Tuning a two-helix minibinder against the chitobiose enzyme IIB

The target was the N,N'-diacetylchitobiose-specific enzyme IIB component of the phosphotransferase system (PTS): MKNIVLCCAAGMSTSMLVQRMQAAAQQKGVEVSIKAVPVAEFKDNLAAADIILLGPQVKYEQAKLQAMADPFGKKVAVIDMMDYGMMKGDAVLDKALKLME

The starting design was a minibinder of 64 residues: SEADAEEVLRDAKEFERLFAEEYGREVADGAGDAELEIFIRNYRATLNEFYTEYRRLRDELDNQ

Backbone model:
């Protein structure tokens, strides 16, 4: 099972995107755990995550968070703003799975 | 920082531009009124999140 952690600003868009990603995972028969946390909780979730996805609103944090994730060998990737805004859960999930290969 | 806040604002404006292109494409492809309403709702929610983050960063700068 792969653990995907989204670090986003809290909001309705994040909750809906997570739901869409979960639905896409079920349809693909892929076992994933998907949850969203505030950026402030990044450190507390880093060890458990297989990949971290940043919401587009906090893209400016990417370099700093990647530097913190590098010792763990983990990728911090920014979610495409249109995938996020249009709730393309399947596209976000597919890109995350590809980055974890 | 000021650069971080400006990046968020720049990204918000880019999102507005990209959404307008996608909305126009959906209309040209024959999207119905209900489908377009969902597009607008998602757009407004996401845009609000961008501007909320921008405002948060601006408030931090003003309180330094």
């Amino acid at each position: 099972m792969k653990n995907i952690v989204l670090c986003c600003a809290a909001g309705m868009s994040t909750s809906m995107l997570v739901q869409r990603m979960q639905a896409a995972a079920q349809q693909k028969g892929v076992e994933v755990s998907i949850k969203a946390v505030p950026v402030a909780e990044f450190k507390d979730n880093l060890a458990a995550a297989d990949i971290i996805l940043l919401g587009p609103q906090v893209k400016y944090e990417q370099a700093k968070l990647q530097a913190m994730a590098d010792p763990f060998g983990k990728k911090v990737a920014v979610i495409d703003m249109m995938d996020y805004g249009m709730m393309k859960g399947d596209a976000v999930l597919d890109k995350a799975l590809k980055l974890m290969e | 920082s000021e650069a971080d806040a400006e990046e968020v604002l720049r990204d918000a404006k880019e999102f507005e531009r990209l959404f307008a292109e996608e909305y126009g494409r959906e209309v040209a492809d024959g999207a119905g009124d209900a489908e377009l309403e969902i597009f607008i709702r998602n757009y407004r929610a996401t845009l609000n999140e961008f501007y909320t983050e921008y405002r948060r960063l601006r408030d931090e700068l003003d309180n330094q």

The site on the target included a helical stretch rich in methionine, with M81, M82, Y84, G85 and M86 followed by M87 in a loop. It also took in the loop residues P56 and Q57, the helical K59 and Y60, and S13 on another helix.

The binder met this surface with two helices. On the first, D4, E7 and V8 lay against the target's Y60, while E7 and D11 formed salt bridges with its K59. Further along, E14, F15, L18 and E22 followed the target's methionines. On the second helix, F39 touched the target's M86, and T46 and E49 made hydrogen bonds around its S13. The binder's F50 rested on the target's P56, Q57 and M81, and its E53, R56 and L57 gathered around Y60.

Every structure and outcome here came from a computer model's prediction, and none from an experiment. Each mutant was made from the reference, meaning the best design up to that point, and compared with it. The starting design was the initial reference.

F50L was predicted to be harmful. The phenylalanine on the binder's second helix had spanned the target's P56, Q57 and M81, whereas leucine reached only Q57. On the first helix, E14 and L18 also lost touch with the target's M81, and E22 with its M86, although F19 picked up M86. Leucine is hydrophobic too, so the likely problem was the loss of a broad, flat ring that could cover the loop and the methionine at once.

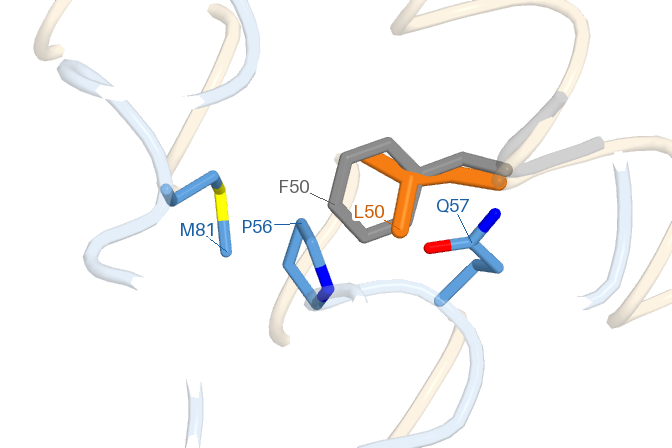
The binder's F50L mutation beside the target's P56, Q57 and M81, with the old side chain in gray, the new one in orange and target residues in blue. Each close-up shows one of several predicted models, with close polar atoms joined by dashes; the discussion ignores those that don't recur across predictions.

With L57A, predicted binding was weaker. Leucine, toward the end of the second helix, had leaned on the target's Y60, and alanine made no lasting contact with the target. A tyrosine ring offers a good surface for an aliphatic side chain, and a lone methyl group was probably too short to use it.

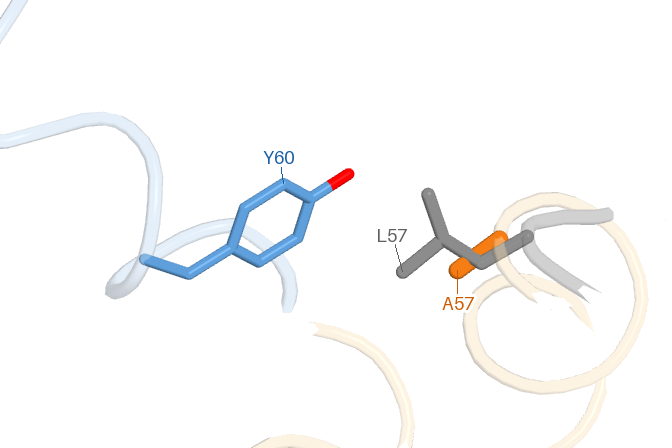
L57A on the binder, shown with the target's Y60.

D11V was expected to reduce affinity. Aspartate on the first helix had paired with the target's K59 and rested against its M81. Valine only grazed these residues and P56. The binder's E7 lost its own salt bridge to K59 as well, and F50 came away from M81. Valine cannot balance a lysine's positive charge, which suggested that an acid suited this spot better than added hydrophobic surface.

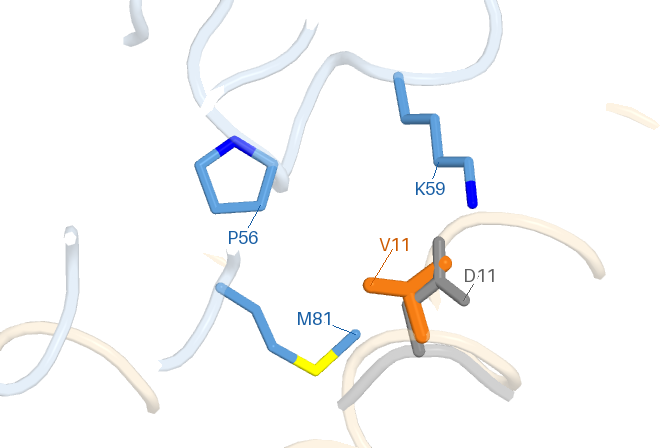
Binder position 11 in D11V, with P56, K59 and M81 of the target.

For F50I, predicted binding was much weaker. Like leucine, isoleucine kept Q57 but gave up the target's P56 and M81, and the same contacts from the binder's E14, L18 and E22 disappeared. The contacts did not clearly explain why it fared worse than leucine. Its branch close to the backbone may have made it a more awkward substitute for the ring.

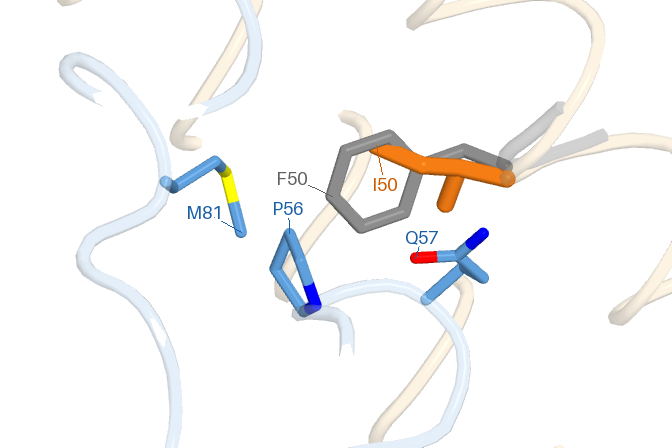
The binder's F50I mutation and the target residues P56, Q57 and M81.

F50N was predicted to be very harmful. The model could not place this mutant on the target with confidence, so there were no new contacts to interpret. Asparagine is small and polar, and presumably a poor partner for the target's proline and methionine. Together, the substitutions at position 50 pointed to a need for a large aromatic surface.

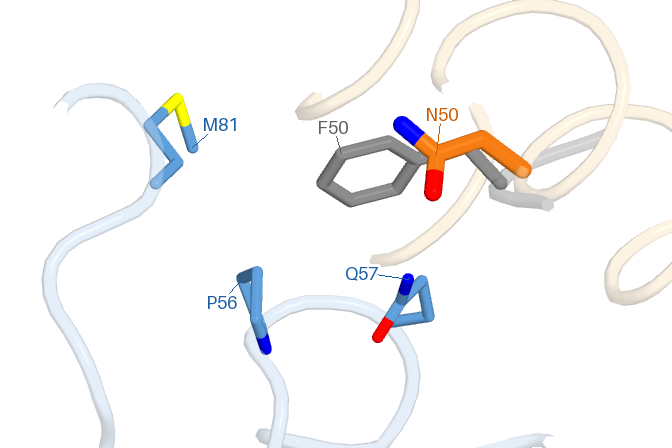
F50N laid onto the earlier design's pose, with the target's P56, Q57 and M81.

N42L was expected to enhance affinity. Asparagine on the second helix had only brushed the target's S13, M16, G85 and M87, while leucine settled against M86. Methionine's flexible, nonpolar side chain is a natural partner for leucine, and this new packing seems to have outweighed the loss of the hydrogen bond from the binder's T46 to the target's S13. The mutation was kept, and the N42L design became the reference.

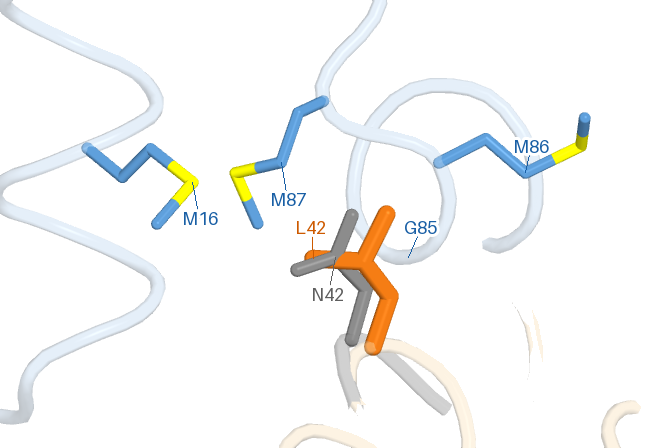
N42L on the binder, near the target's M16, G85, M86 and M87.

Adding E22Y was predicted to be helpful. Glutamate on the first helix had already touched the target's M82 and M86, and tyrosine kept the same partners. The gain probably lay in the kind of contact, since an aromatic ring sits well against methionine's sulfur and methyl group, where a carboxylate has little to offer. The surroundings shifted too, with the binder's F19 now lying against M86 and its F39 drawing back. E22Y was carried forward, making E22Y/N42L the reference.

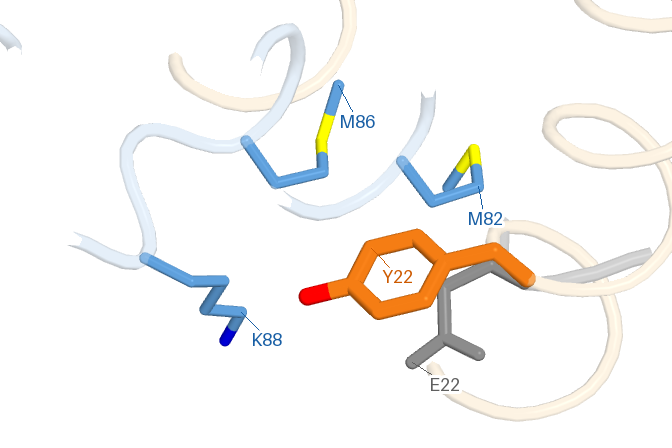
The binder's E22Y mutation, with M82, M86 and K88 of the target.

F39A was predicted to be harmless, with no clear gain or loss. In this reference, the phenylalanine on the second helix only skimmed the target's M86, and alanine did the same. With the binder's F19, Y22 and L42 covering that methionine, the ring at position 39 apparently added little. The reference kept F39.

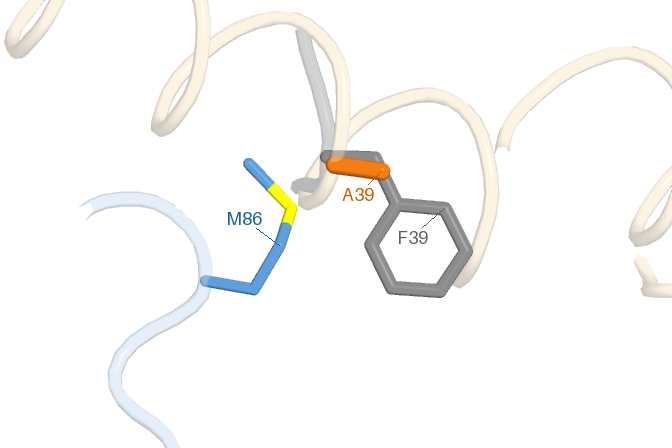
F39A on the binder, shown with the target's M86.

Y43F left predicted binding about the same. One turn further along the second helix, both tyrosine and phenylalanine had only a glancing contact with the target's M86. The mutation removed just a hydroxyl group, which seemed to have no important role at the interface. It was not carried forward.

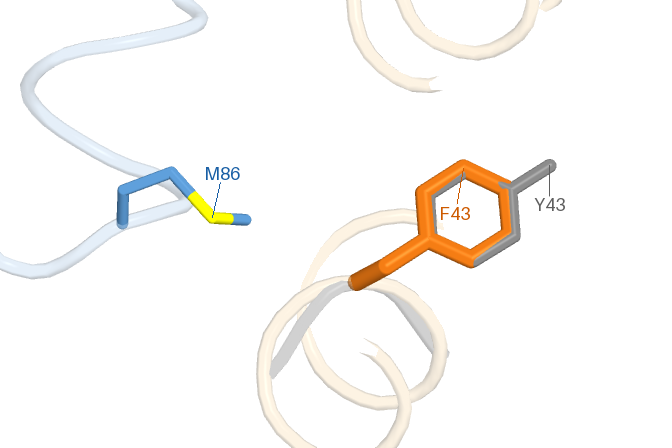
Binder position 43 in Y43F, alongside the target's M86.

L18K was expected to have little effect on affinity. Lysine lay against the target's M81 and M82, as leucine had, although the binder's E7 no longer packed against the target's K59, nor D11 against M81. A charge was tolerated here perhaps because lysine's long hydrocarbon stem can cover methionines while its amino group reaches water. The reference retained leucine.

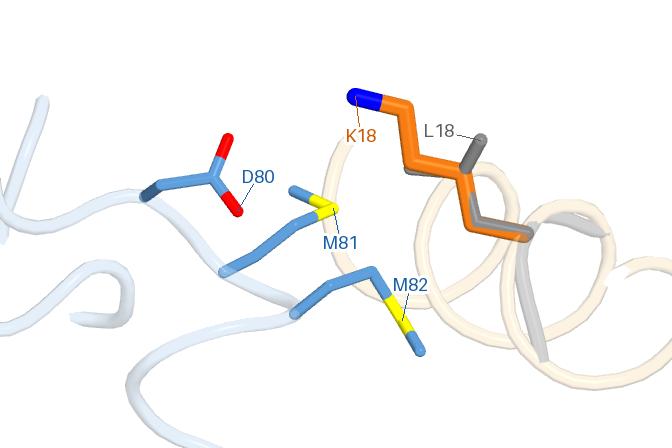
The binder's L18K mutation beside the target's D80, M81 and M82.

D4Y was predicted to be harmless, though it brought no advantage. Near the start of the first helix, tyrosine took over aspartate's contact with the target's Y60, and the salt bridge between the binder's E7 and the target's K59 was lost. The ring may have added little at this edge of the interface, or a small gain may have been offset by the missing salt bridge. D4 stayed.

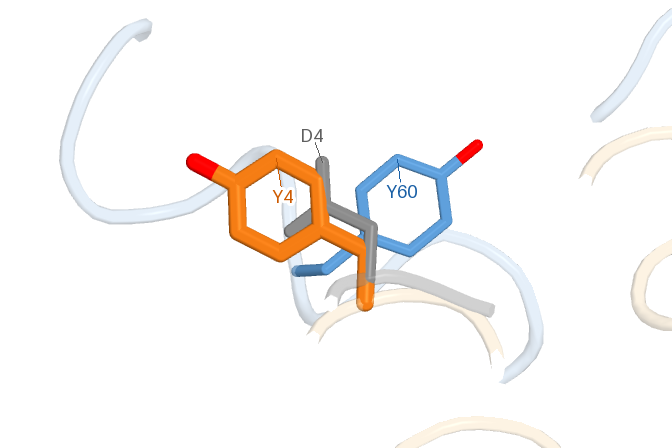
D4Y on the binder, next to Y60 of the target.

Y22G was expected to reduce affinity sharply. Tyrosine had covered the target's M82 and M86, and glycine had no side chain with which to hold either. The binder's F50 also lost its contact with the target's M81. Glycine tends to destabilize helices, so the damage may have combined lost packing with a looser first helix. This fitted the earlier result at position 22, where a ring had also outperformed glutamate.

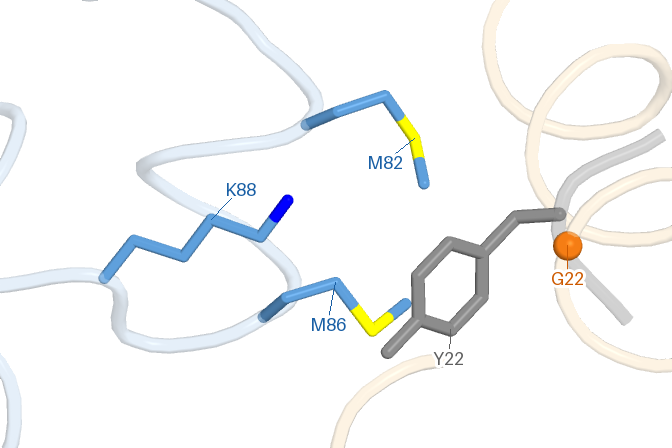
The binder's Y22G mutation, with the target's M82, M86 and K88.

With F39M, predicted binding was much weaker. Methionine engaged the target's M86 and M87, where phenylalanine had hardly made contact, but the rest of the interface rearranged. The binder's F19 gained the target's M82 and G85, and its E35 formed a salt bridge with the target's R20. Meanwhile, Y22 left both M82 and M86, and F15 left M82. Since alanine had been tolerated at position 39, losing the ring was an unlikely cause. More plausibly, the methionine favored a shifted pose whose new contacts could not replace those of Y22 and F15.

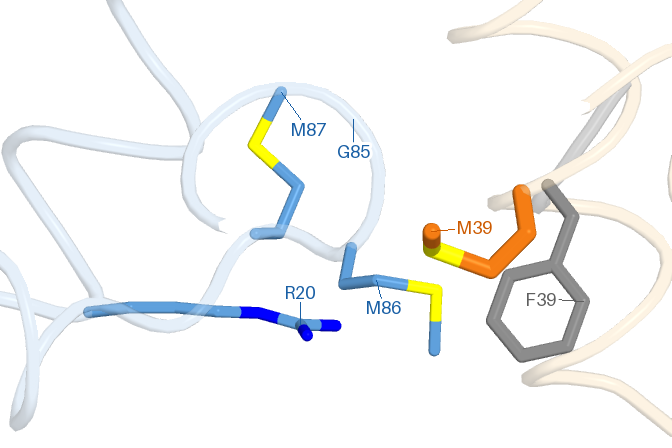
F39M with the old binder laid onto the new pose, showing the target's R20, G85, M86 and M87.

F15R was predicted to be very harmful. Phenylalanine, in the middle of the first helix, had lain across the target's M81, M82 and G85, and with arginine the model found no reliable binding arrangement. A glycine in the target leaves room for a ring to come close to the backbone. Arginine probably brought a charge into that snug, nonpolar space with nothing to balance it.

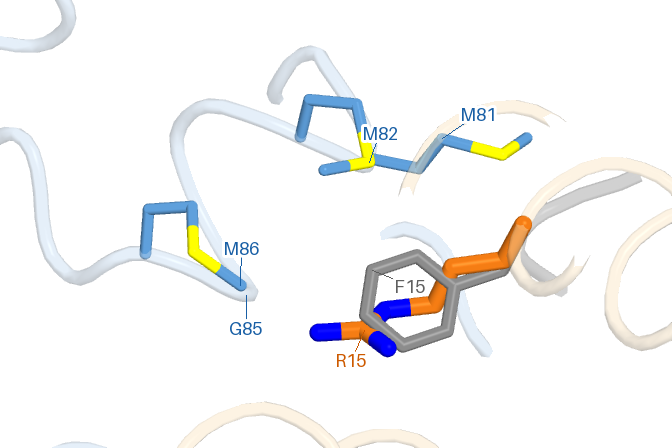
F15R on the binder, shown with M81, M82, G85 and M86 of the target.

Predicted binding fell steeply with L57F. Phenylalanine still lay against the target's Y60, as leucine had, and no other contact changed, so the contacts did not account for the drop. Given the loss with alanine as well, one reading was that this position needed enough length to reach Y60 but could not comfortably fit a rigid ring.

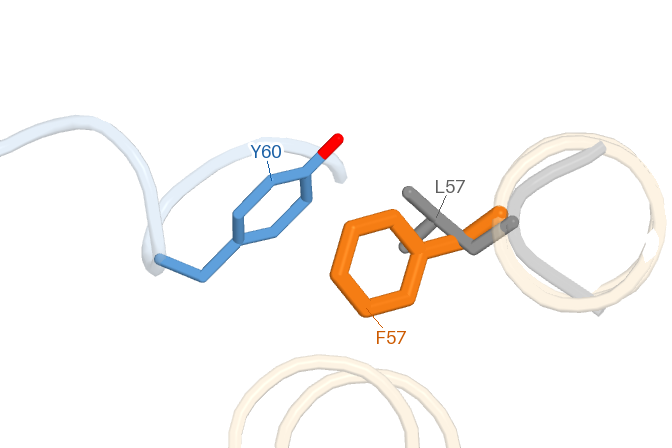
The binder's L57F mutation beside the target's Y60.

A45L made no appreciable difference to predicted binding. Alanine on the second helix had no consistent contact with the target, and leucine only just reached its S13 and M16. The added hydrophobic surface was probably too far out to be usefully buried, and the mutation was not kept.

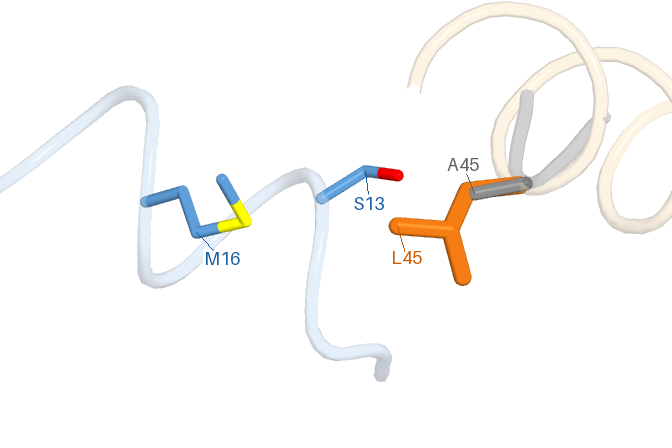
A45L on the binder, with the target's S13 and M16.

The best design overall was E22Y/N42L. Its interface was modelled with confidence, and its predicted binding was much stronger than that of the starting design: SEADAEEVLRDAKEFERLFAEYYGREVADGAGDAELEIFIRLYRATLNEFYTEYRRLRDELDNQ

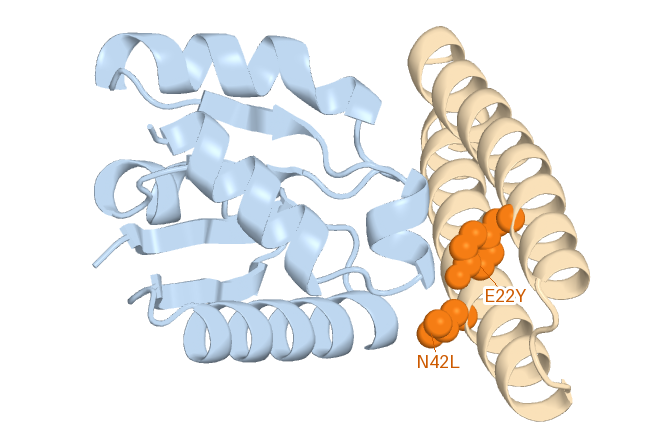
The whole final complex, with the target in pale blue, the binder in pale orange, and the changed side chains Y22 and L42 as orange spheres.

Taken together, the predictions favored a binder that covered the target's methionines with well-fitted, largely nonpolar side chains. That meant phenylalanine at position 15 over M81, M82 and G85, phenylalanine at 50 across P56, Q57 and M81, tyrosine at 22 over M82 and M86, and leucine at 42 against M86 and M87. On the other side of the site, they favored an acid at binder position 11 for the target's K59, and leucine at 57 for its Y60. The best design also held hydrogen bonds from E49 to the target's Q57 and Y84, and from E53 and R56 to its Y60, though those binder positions were never varied.

Binder positions 4, 18, 43 and 45 tolerated the mutations tried without a predicted gain, as did alanine at 39. The changes to avoid were a smaller aliphatic or polar residue at 50, arginine at 15, glycine at 22, valine in place of the acid at 11, and either alanine or phenylalanine at 57. The predictions also weighed against methionine at 39, where new contacts came at the cost of the aromatic packing on the target's M82 and M86.